# Side-chain edits in a minibinder against an ASCH domain-containing protein

The target was an ASCH domain-containing protein from Lactobacillales, possibly represented by a single domain. Its site brought together aromatic and leucine side chains from helices and strands, bordered by largely polar loops. All structures and outcomes below were computed, with designs judged at the predicted interface, and none was measured.

Target sequence: MNEIILSFKPEFFKALLTGKKHFEYRSRIPEKETVAYLYLSSPAKMIVGKMVLGQRNKIQDFLENSDLANSSRSYLENHLQEGAKYFSPIYSLSLLDSPISLKQAKELSPKFNAPQGYSYVTNYKELHNFLENSVFSTFEINPSNGLDLLGLFSKDIVKNYEQGISTPLYLEQYI

Starting binder: MSESEKRLKISLMIRAEQAFEQGLTLEDVVREVAENEDWSVGKIVQALRILLRYVSDPEVRRLIEEKLAEAERRLRQ

The helical, 77-residue binder met the site mainly through its first helix. Each mutant was built on, and compared with, the incumbent, the best design to that point.

## 1. Binder positions 12, 17 and 57

The model suggested that changing leucine 12 to tryptophan, glutamate 17 to tyrosine and aspartate 57 to glutamine left affinity far lower than before. No reliable pose emerged. In helix 1, Glu17 had hydrogen-bonded to the backbone of target His22 and Phe23 and to target Tyr25 and Tyr75, whereas Leu12 and the loop residue Asp57 only grazed the target. Losing the compact carboxylate was a plausible cause.

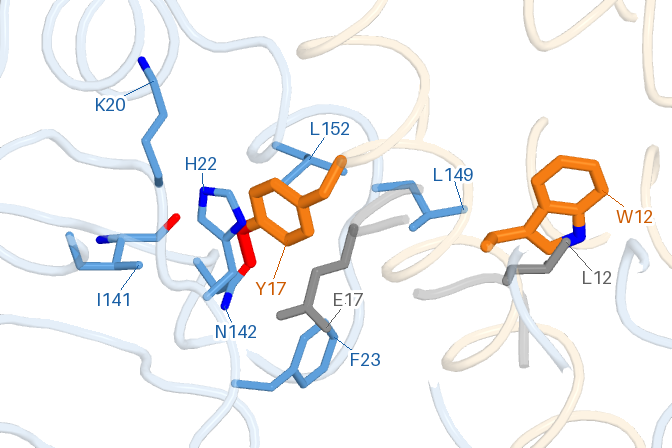
Glutamate 17 to tyrosine and leucine 12 to tryptophan near target His22, Phe23 and Leu149, with old side chains gray, new ones orange and target residues blue. In every panel, a dashed line is a polar contact in that particular model; only those that persist from model to model count as bonds in the text.

## 2. Binder positions 8, 12 and 17

With leucine 8 to threonine, leucine 12 to tyrosine and glutamate 17 to tryptophan, the binder was a much weaker predicted hit than the incumbent. Its placement was again uncertain. Leu8 had made no lasting contact, so suspicion fell on the new rings, particularly the indole at 17, which could not accept hydrogen bonds as glutamate had.

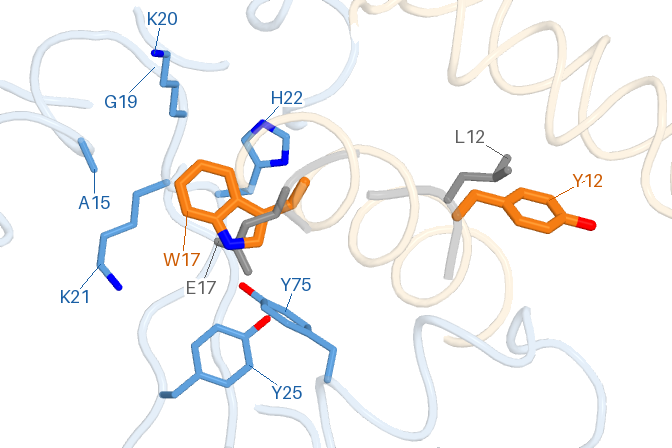
Glutamate 17 to tryptophan and leucine 12 to tyrosine, overlaid on the earlier pose near target His22, Tyr25 and Tyr75.

## 3. Binder positions 17, 18 and 20

Changing glutamate 17 to tyrosine, glutamine 18 to tryptophan and phenylalanine 20 to methionine greatly impaired predicted binding. Gln18 had hydrogen-bonded to target Ser72 and the Ser71 backbone, and Phe20 had rested against target Lys20 and His22. The mutant could not be placed with confidence, perhaps because the edits disturbed a whole turn of the contacting helix.

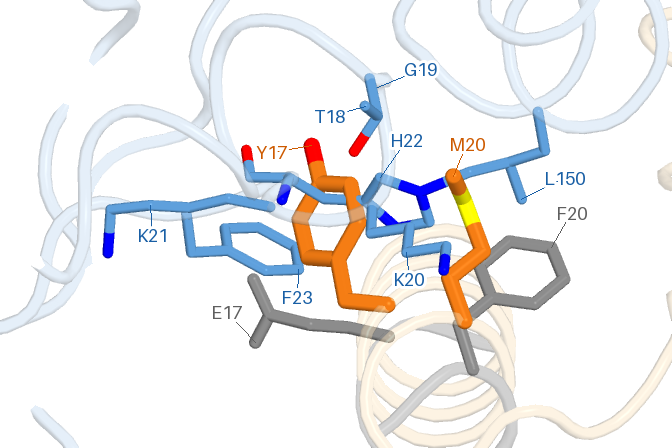
Glutamate 17 to tyrosine and phenylalanine 20 to methionine, superimposed on the earlier pose beside target Lys20, His22 and Phe23.

## 4. Binder positions 12, 18 and 56

After leucine 12 to tyrosine, glutamine 18 to threonine and serine 56 to tyrosine, predicted affinity stood far below the incumbent's. No dependable pose formed, although Glu17 remained. Ser56, in a loop, had lacked steady contacts. Threonine, short and β-branched, may have served the helix poorly, but an aromatic residue at 12, shared with mutants 1 and 2, was also suspect.

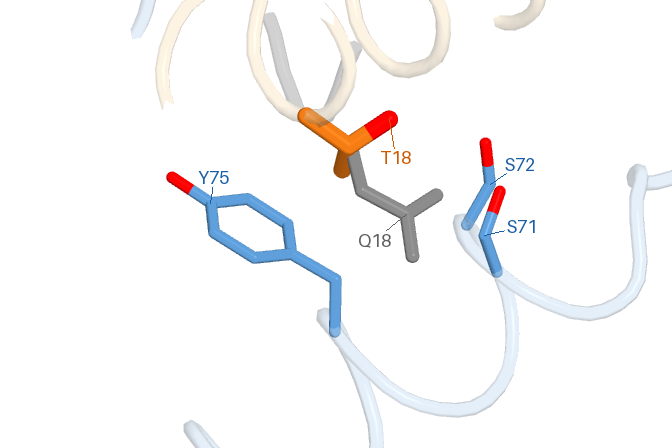
Glutamine 18 to threonine beside target Ser71, Ser72 and Tyr75.

## 5. Binder positions 7, 18 and 38

The model suggested that arginine 7 to tyrosine, glutamine 18 to leucine and aspartate 38 to threonine left affinity about where it was. Tyr7 kept arginine's contacts with target Phe62 and Asn65 and added Ser66. Leu18 gave up its hydrogen bonds but lay against target Ser71 and Tyr75, while Thr38, in a loop, lost the bond to target Asn70. New packing, and a salt bridge from binder Glu27 to target Lys155, may have offset these losses. The starting design remained the incumbent.

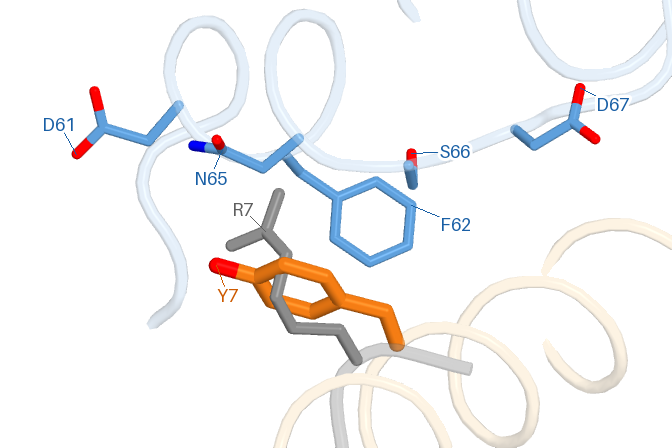
Arginine 7 to tyrosine near target Phe62, Asn65 and Ser66.

## 6. Binder positions 9, 11 and 18

The binder carrying lysine 9 to isoleucine, serine 11 to alanine and glutamine 18 to proline was predicted to be a far weaker hit. Ile9 gained contact with target Leu152, and Ala11 stayed marginal. Pro18 still touched target Tyr75 but lost the serine hydrogen bonds, and binder Glu21 and Tyr54 lost packing. Since leucine had been tolerated without those bonds, proline's tendency to disrupt helices was the likelier explanation.

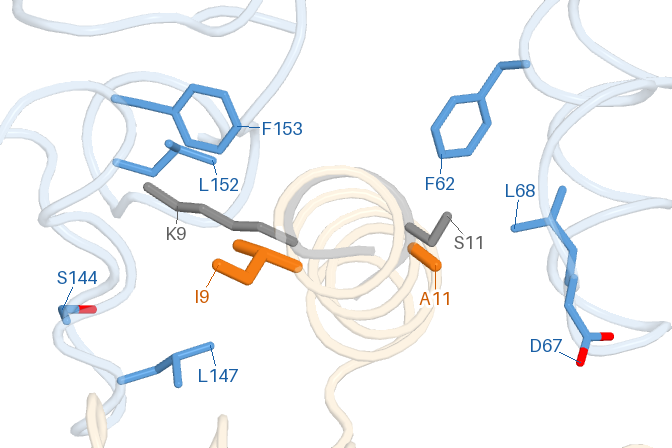
Lysine 9 to isoleucine and serine 11 to alanine near target Phe62, Leu68, Leu147 and Leu152.

## 7. Binder positions 7, 11 and 32

Changing arginine 7 to asparagine, serine 11 to alanine and glutamate 32 to lysine probably improved binding, according to the model. Asn7 kept target Phe62 but lost Asn65, Ala11 only brushed the surface, and Lys32, in helix 2, lost glutamate's faint contact with target Ser71. Binder Asp38 gained packing against target Ala69. These small changes did not explain the gain, though alanine may have steadied the helix. This mutant became the incumbent.

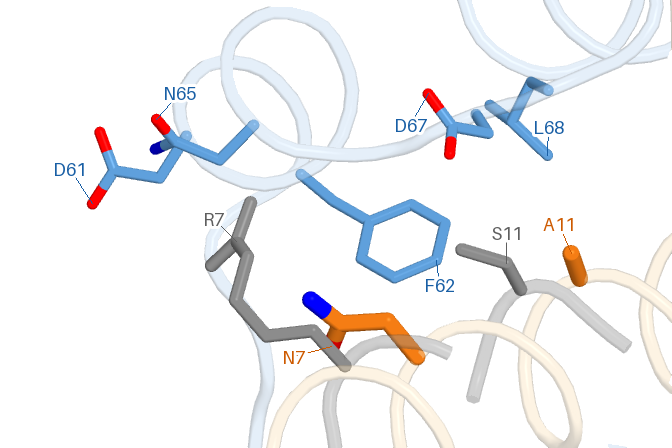
Arginine 7 to asparagine and serine 11 to alanine near target Phe62, Asn65 and Leu68.

## 8. Binder positions 51, 56 and 57

Following leucine 51 to arginine, serine 56 to glutamine and aspartate 57 to asparagine, computed affinity stood far below the incumbent's. The binder shifted on the target. Asp57 had by now formed a salt bridge with target Lys155, whereas neutral Asn57 bonded to the target Phe153 backbone. Gln56 newly met target Leu152, and Arg51 skimmed target Leu150. Leu51 had pointed to no target partner, so a charge there may have unsettled the packing of helix 3.

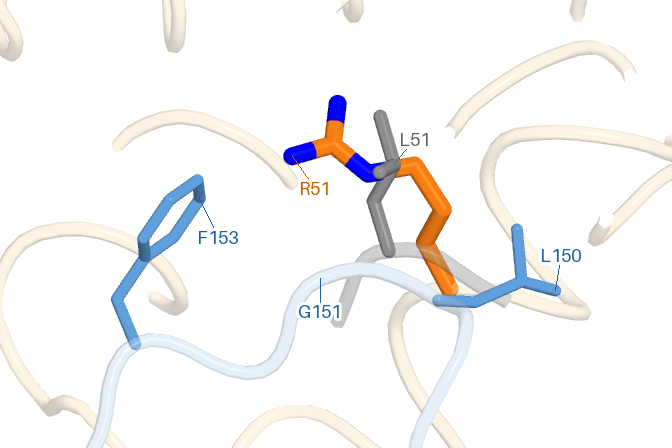
Leucine 51 to arginine near target Leu150, Gly151 and Phe153.

## 9. Binder positions 20, 55 and 57

The model suggested that phenylalanine 20 to leucine, valine 55 to isoleucine and aspartate 57 to tyrosine left affinity lower than before. Leu20 retained target Lys20 but lost His22, Ile55 just reached target Leu152, and Tyr57 replaced the salt bridge to target Lys155 with simple packing. Losing either the ring contact or the charge pair could have been responsible.

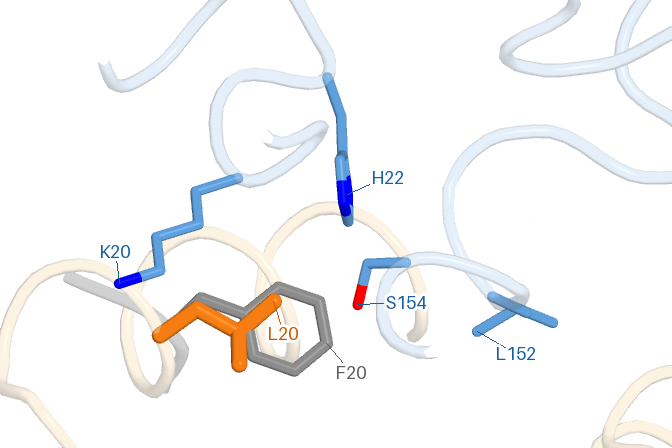
Phenylalanine 20 to leucine beside target Lys20 and His22.

## 10. Binder positions 14, 26 and 51

With isoleucine 14 to glycine, leucine 26 to lysine and leucine 51 to tyrosine, the binder was a much weaker hit in the predictions. It found no convincing pose. Ile14 had filled a hydrophobic pocket lined by target Phe23, Phe62, Tyr75, Leu76 and Phe87, which glycine would leave empty while also loosening the helix. Neither leucine had steadily touched the target in the incumbent, but replacing them may have harmed the binder's fold.

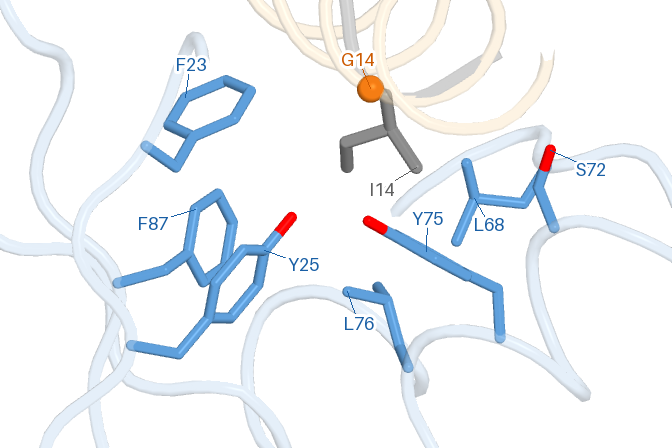
Isoleucine 14 to glycine, laid onto the earlier pose among target Phe23, Tyr75, Leu76 and Phe87.

## 11. Binder positions 9, 15 and 39

Changing lysine 9 to isoleucine, arginine 15 to leucine and tryptophan 39 to tyrosine improved predicted binding. Ile9 traded packing on target Leu147 for a light touch on Leu150, and Leu15 stayed peripheral. The loop residue Tyr39 kept tryptophan's hydrogen bond to the target Asp67 backbone and now also packed against that residue. Binder Leu8 and Ala11 closed in on it too, Leu8 adding a backbone hydrogen bond, although binder Asp38 lost target Ala69.

The smaller ring may have allowed a closer fit, but its contribution was not isolated. All three edits passed into the new incumbent.

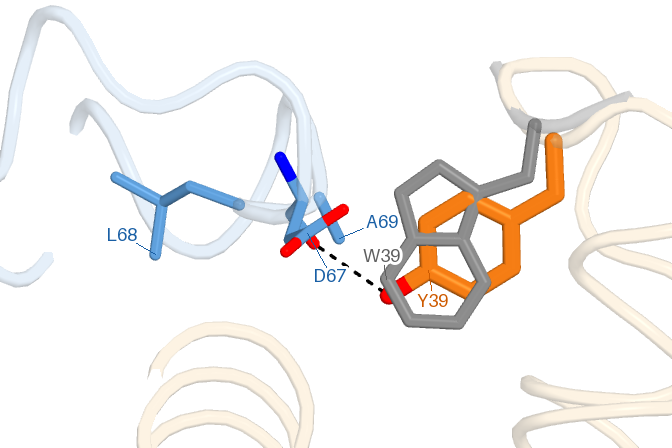
Tryptophan 39 to tyrosine beside target Asp67, Leu68 and Ala69.

## 12. Binder positions 14, 20 and 54

After isoleucine 14 to leucine, phenylalanine 20 to isoleucine and tyrosine 54 to lysine, modelled affinity stood far below the incumbent's. Leu14 stayed in the pocket but missed target Leu68, which Ile14 now reached. Ile20 exchanged target His22 for Phe153, and Lys54, in helix 3, kept target Leu150 but lost Asp148. Binder Leu8 and Ala11 also lost target Asp67, suggesting that the changed shapes had reseated helix 1.

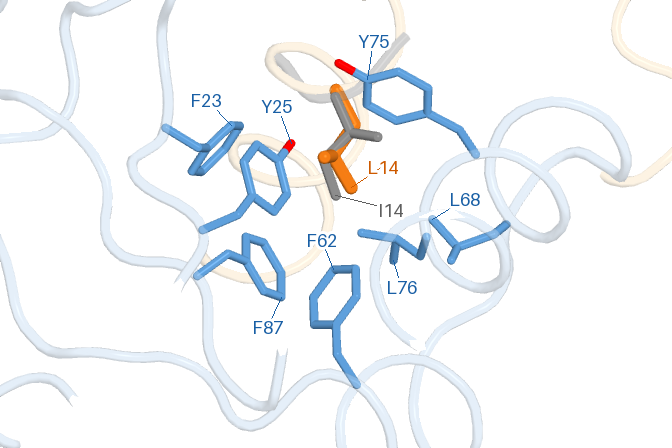
Isoleucine 14 to leucine among target Phe23, Phe62, Leu68 and Phe87.

## 13. Binder positions 6, 15 and 65

The model suggested that lysine 6 to arginine, leucine 15 to methionine and glutamate 65 to arginine left affinity essentially unchanged. Arg6 reached only lightly to target Gln55 and Asn57, Met15 was as peripheral as leucine, and position 65, in helix 4, remained clear of the target. These positions seemed to bear little of the interface, and the incumbent was retained.

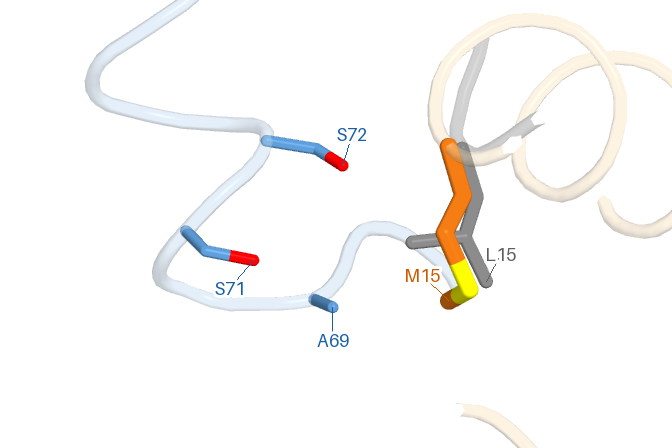
Leucine 15 to methionine near target Ala69, Ser71 and Ser72.

## 14. Binder positions 14, 17 and 20

The binder with isoleucine 14 to phenylalanine, glutamate 17 to lysine and phenylalanine 20 to leucine was a far weaker predicted hit. Its pose moved. Phe14 lost target Phe23, Leu68 and Tyr75, while Lys17 bonded to target His22 and Asn142 in place of glutamate's network. Leu20 strayed to target Tyr161, and binder Met13 lost its backbone bond to target His22. The ring at 14 was perhaps too bulky, and lysine offered a donor where acceptors had fitted.

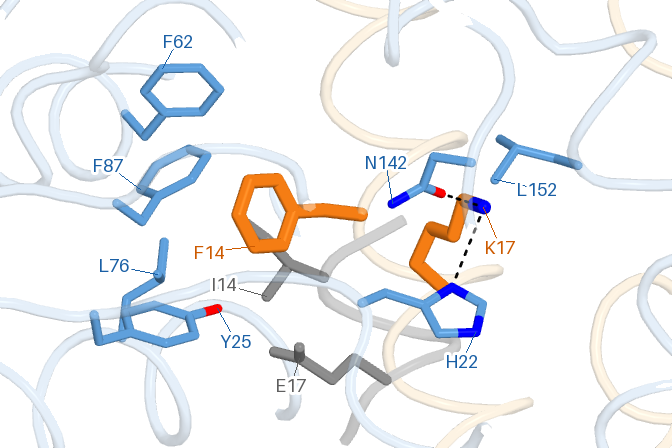
Isoleucine 14 to phenylalanine and glutamate 17 to lysine near target His22, Phe62, Phe87 and Asn142.

## 15. Binder positions 7, 14 and 17

Changing asparagine 7 to histidine, isoleucine 14 to asparagine and glutamate 17 to aspartate severely impaired predicted binding. No trustworthy pose remained. Position 7, beside target Phe62 and Asn65, had accepted varied residues, making the other edits likelier causes. Asn14 offered a polar amide to a hydrophobic pocket, and Asp17 kept the charge but may have been too short to reach glutamate's partners.

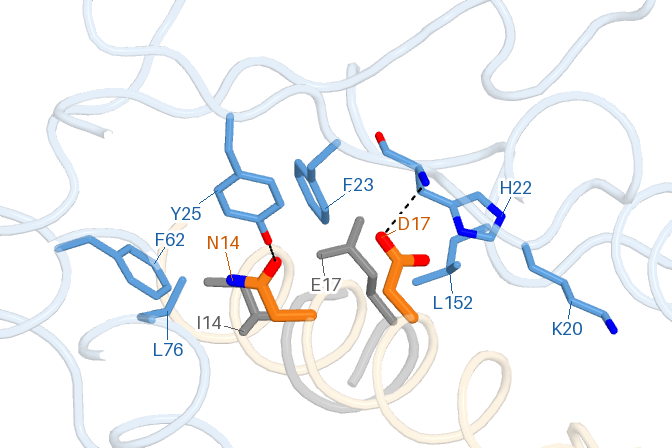
Isoleucine 14 to asparagine and glutamate 17 to aspartate near target His22, Phe23, Tyr25 and Phe62.

## The resulting design and what the target favored

The best design was mutant 11, which combined Asn7, Ala11 and Lys32 from mutant 7 with Ile9, Leu15 and Tyr39. It was predicted to bind far better than the starting design, with a confidently modelled interface.

Final binder: MSESEKNLIIALMILAEQAFEQGLTLEDVVRKVAENEDYSVGKIVQALRILLRYVSDPEVRRLIEEKLAEAERRLRQ

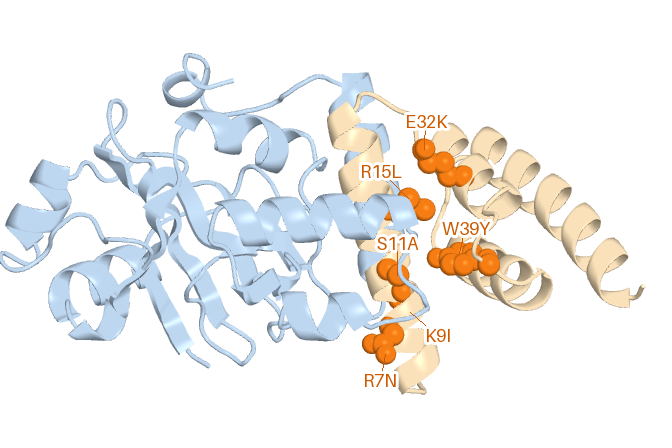
The final complex, with the target pale blue, the binder pale orange and side chains that differ from the start as orange spheres.

The predictions favored a binder anchored by helix 1, with isoleucine at 14 in the aromatic pocket, glutamate at 17 bonding to target Tyr25, Tyr75 and the His22–Phe23 backbone, and phenylalanine at 20 against target Lys20 and His22. Every mutant altering one of these fared worse, although always with other edits present. Binder Ile10 and Met13, never varied, extended the hydrophobic contact around target Phe23.

At the rim, the preferred design surrounded target Asp67 with Leu8, Ala11, Tyr39 and a salt bridge from Lys43, and set Tyr54 against target Asp148 and Leu150. Binder positions 7 and 15 allowed variety, and 18 accepted glutamine or leucine. The predictions argued against reshaping the side chains at 14, 17 and 20 or placing proline within helix 1, and more tentatively against aromatic residues at 12 or replacing Leu51 or Asp57.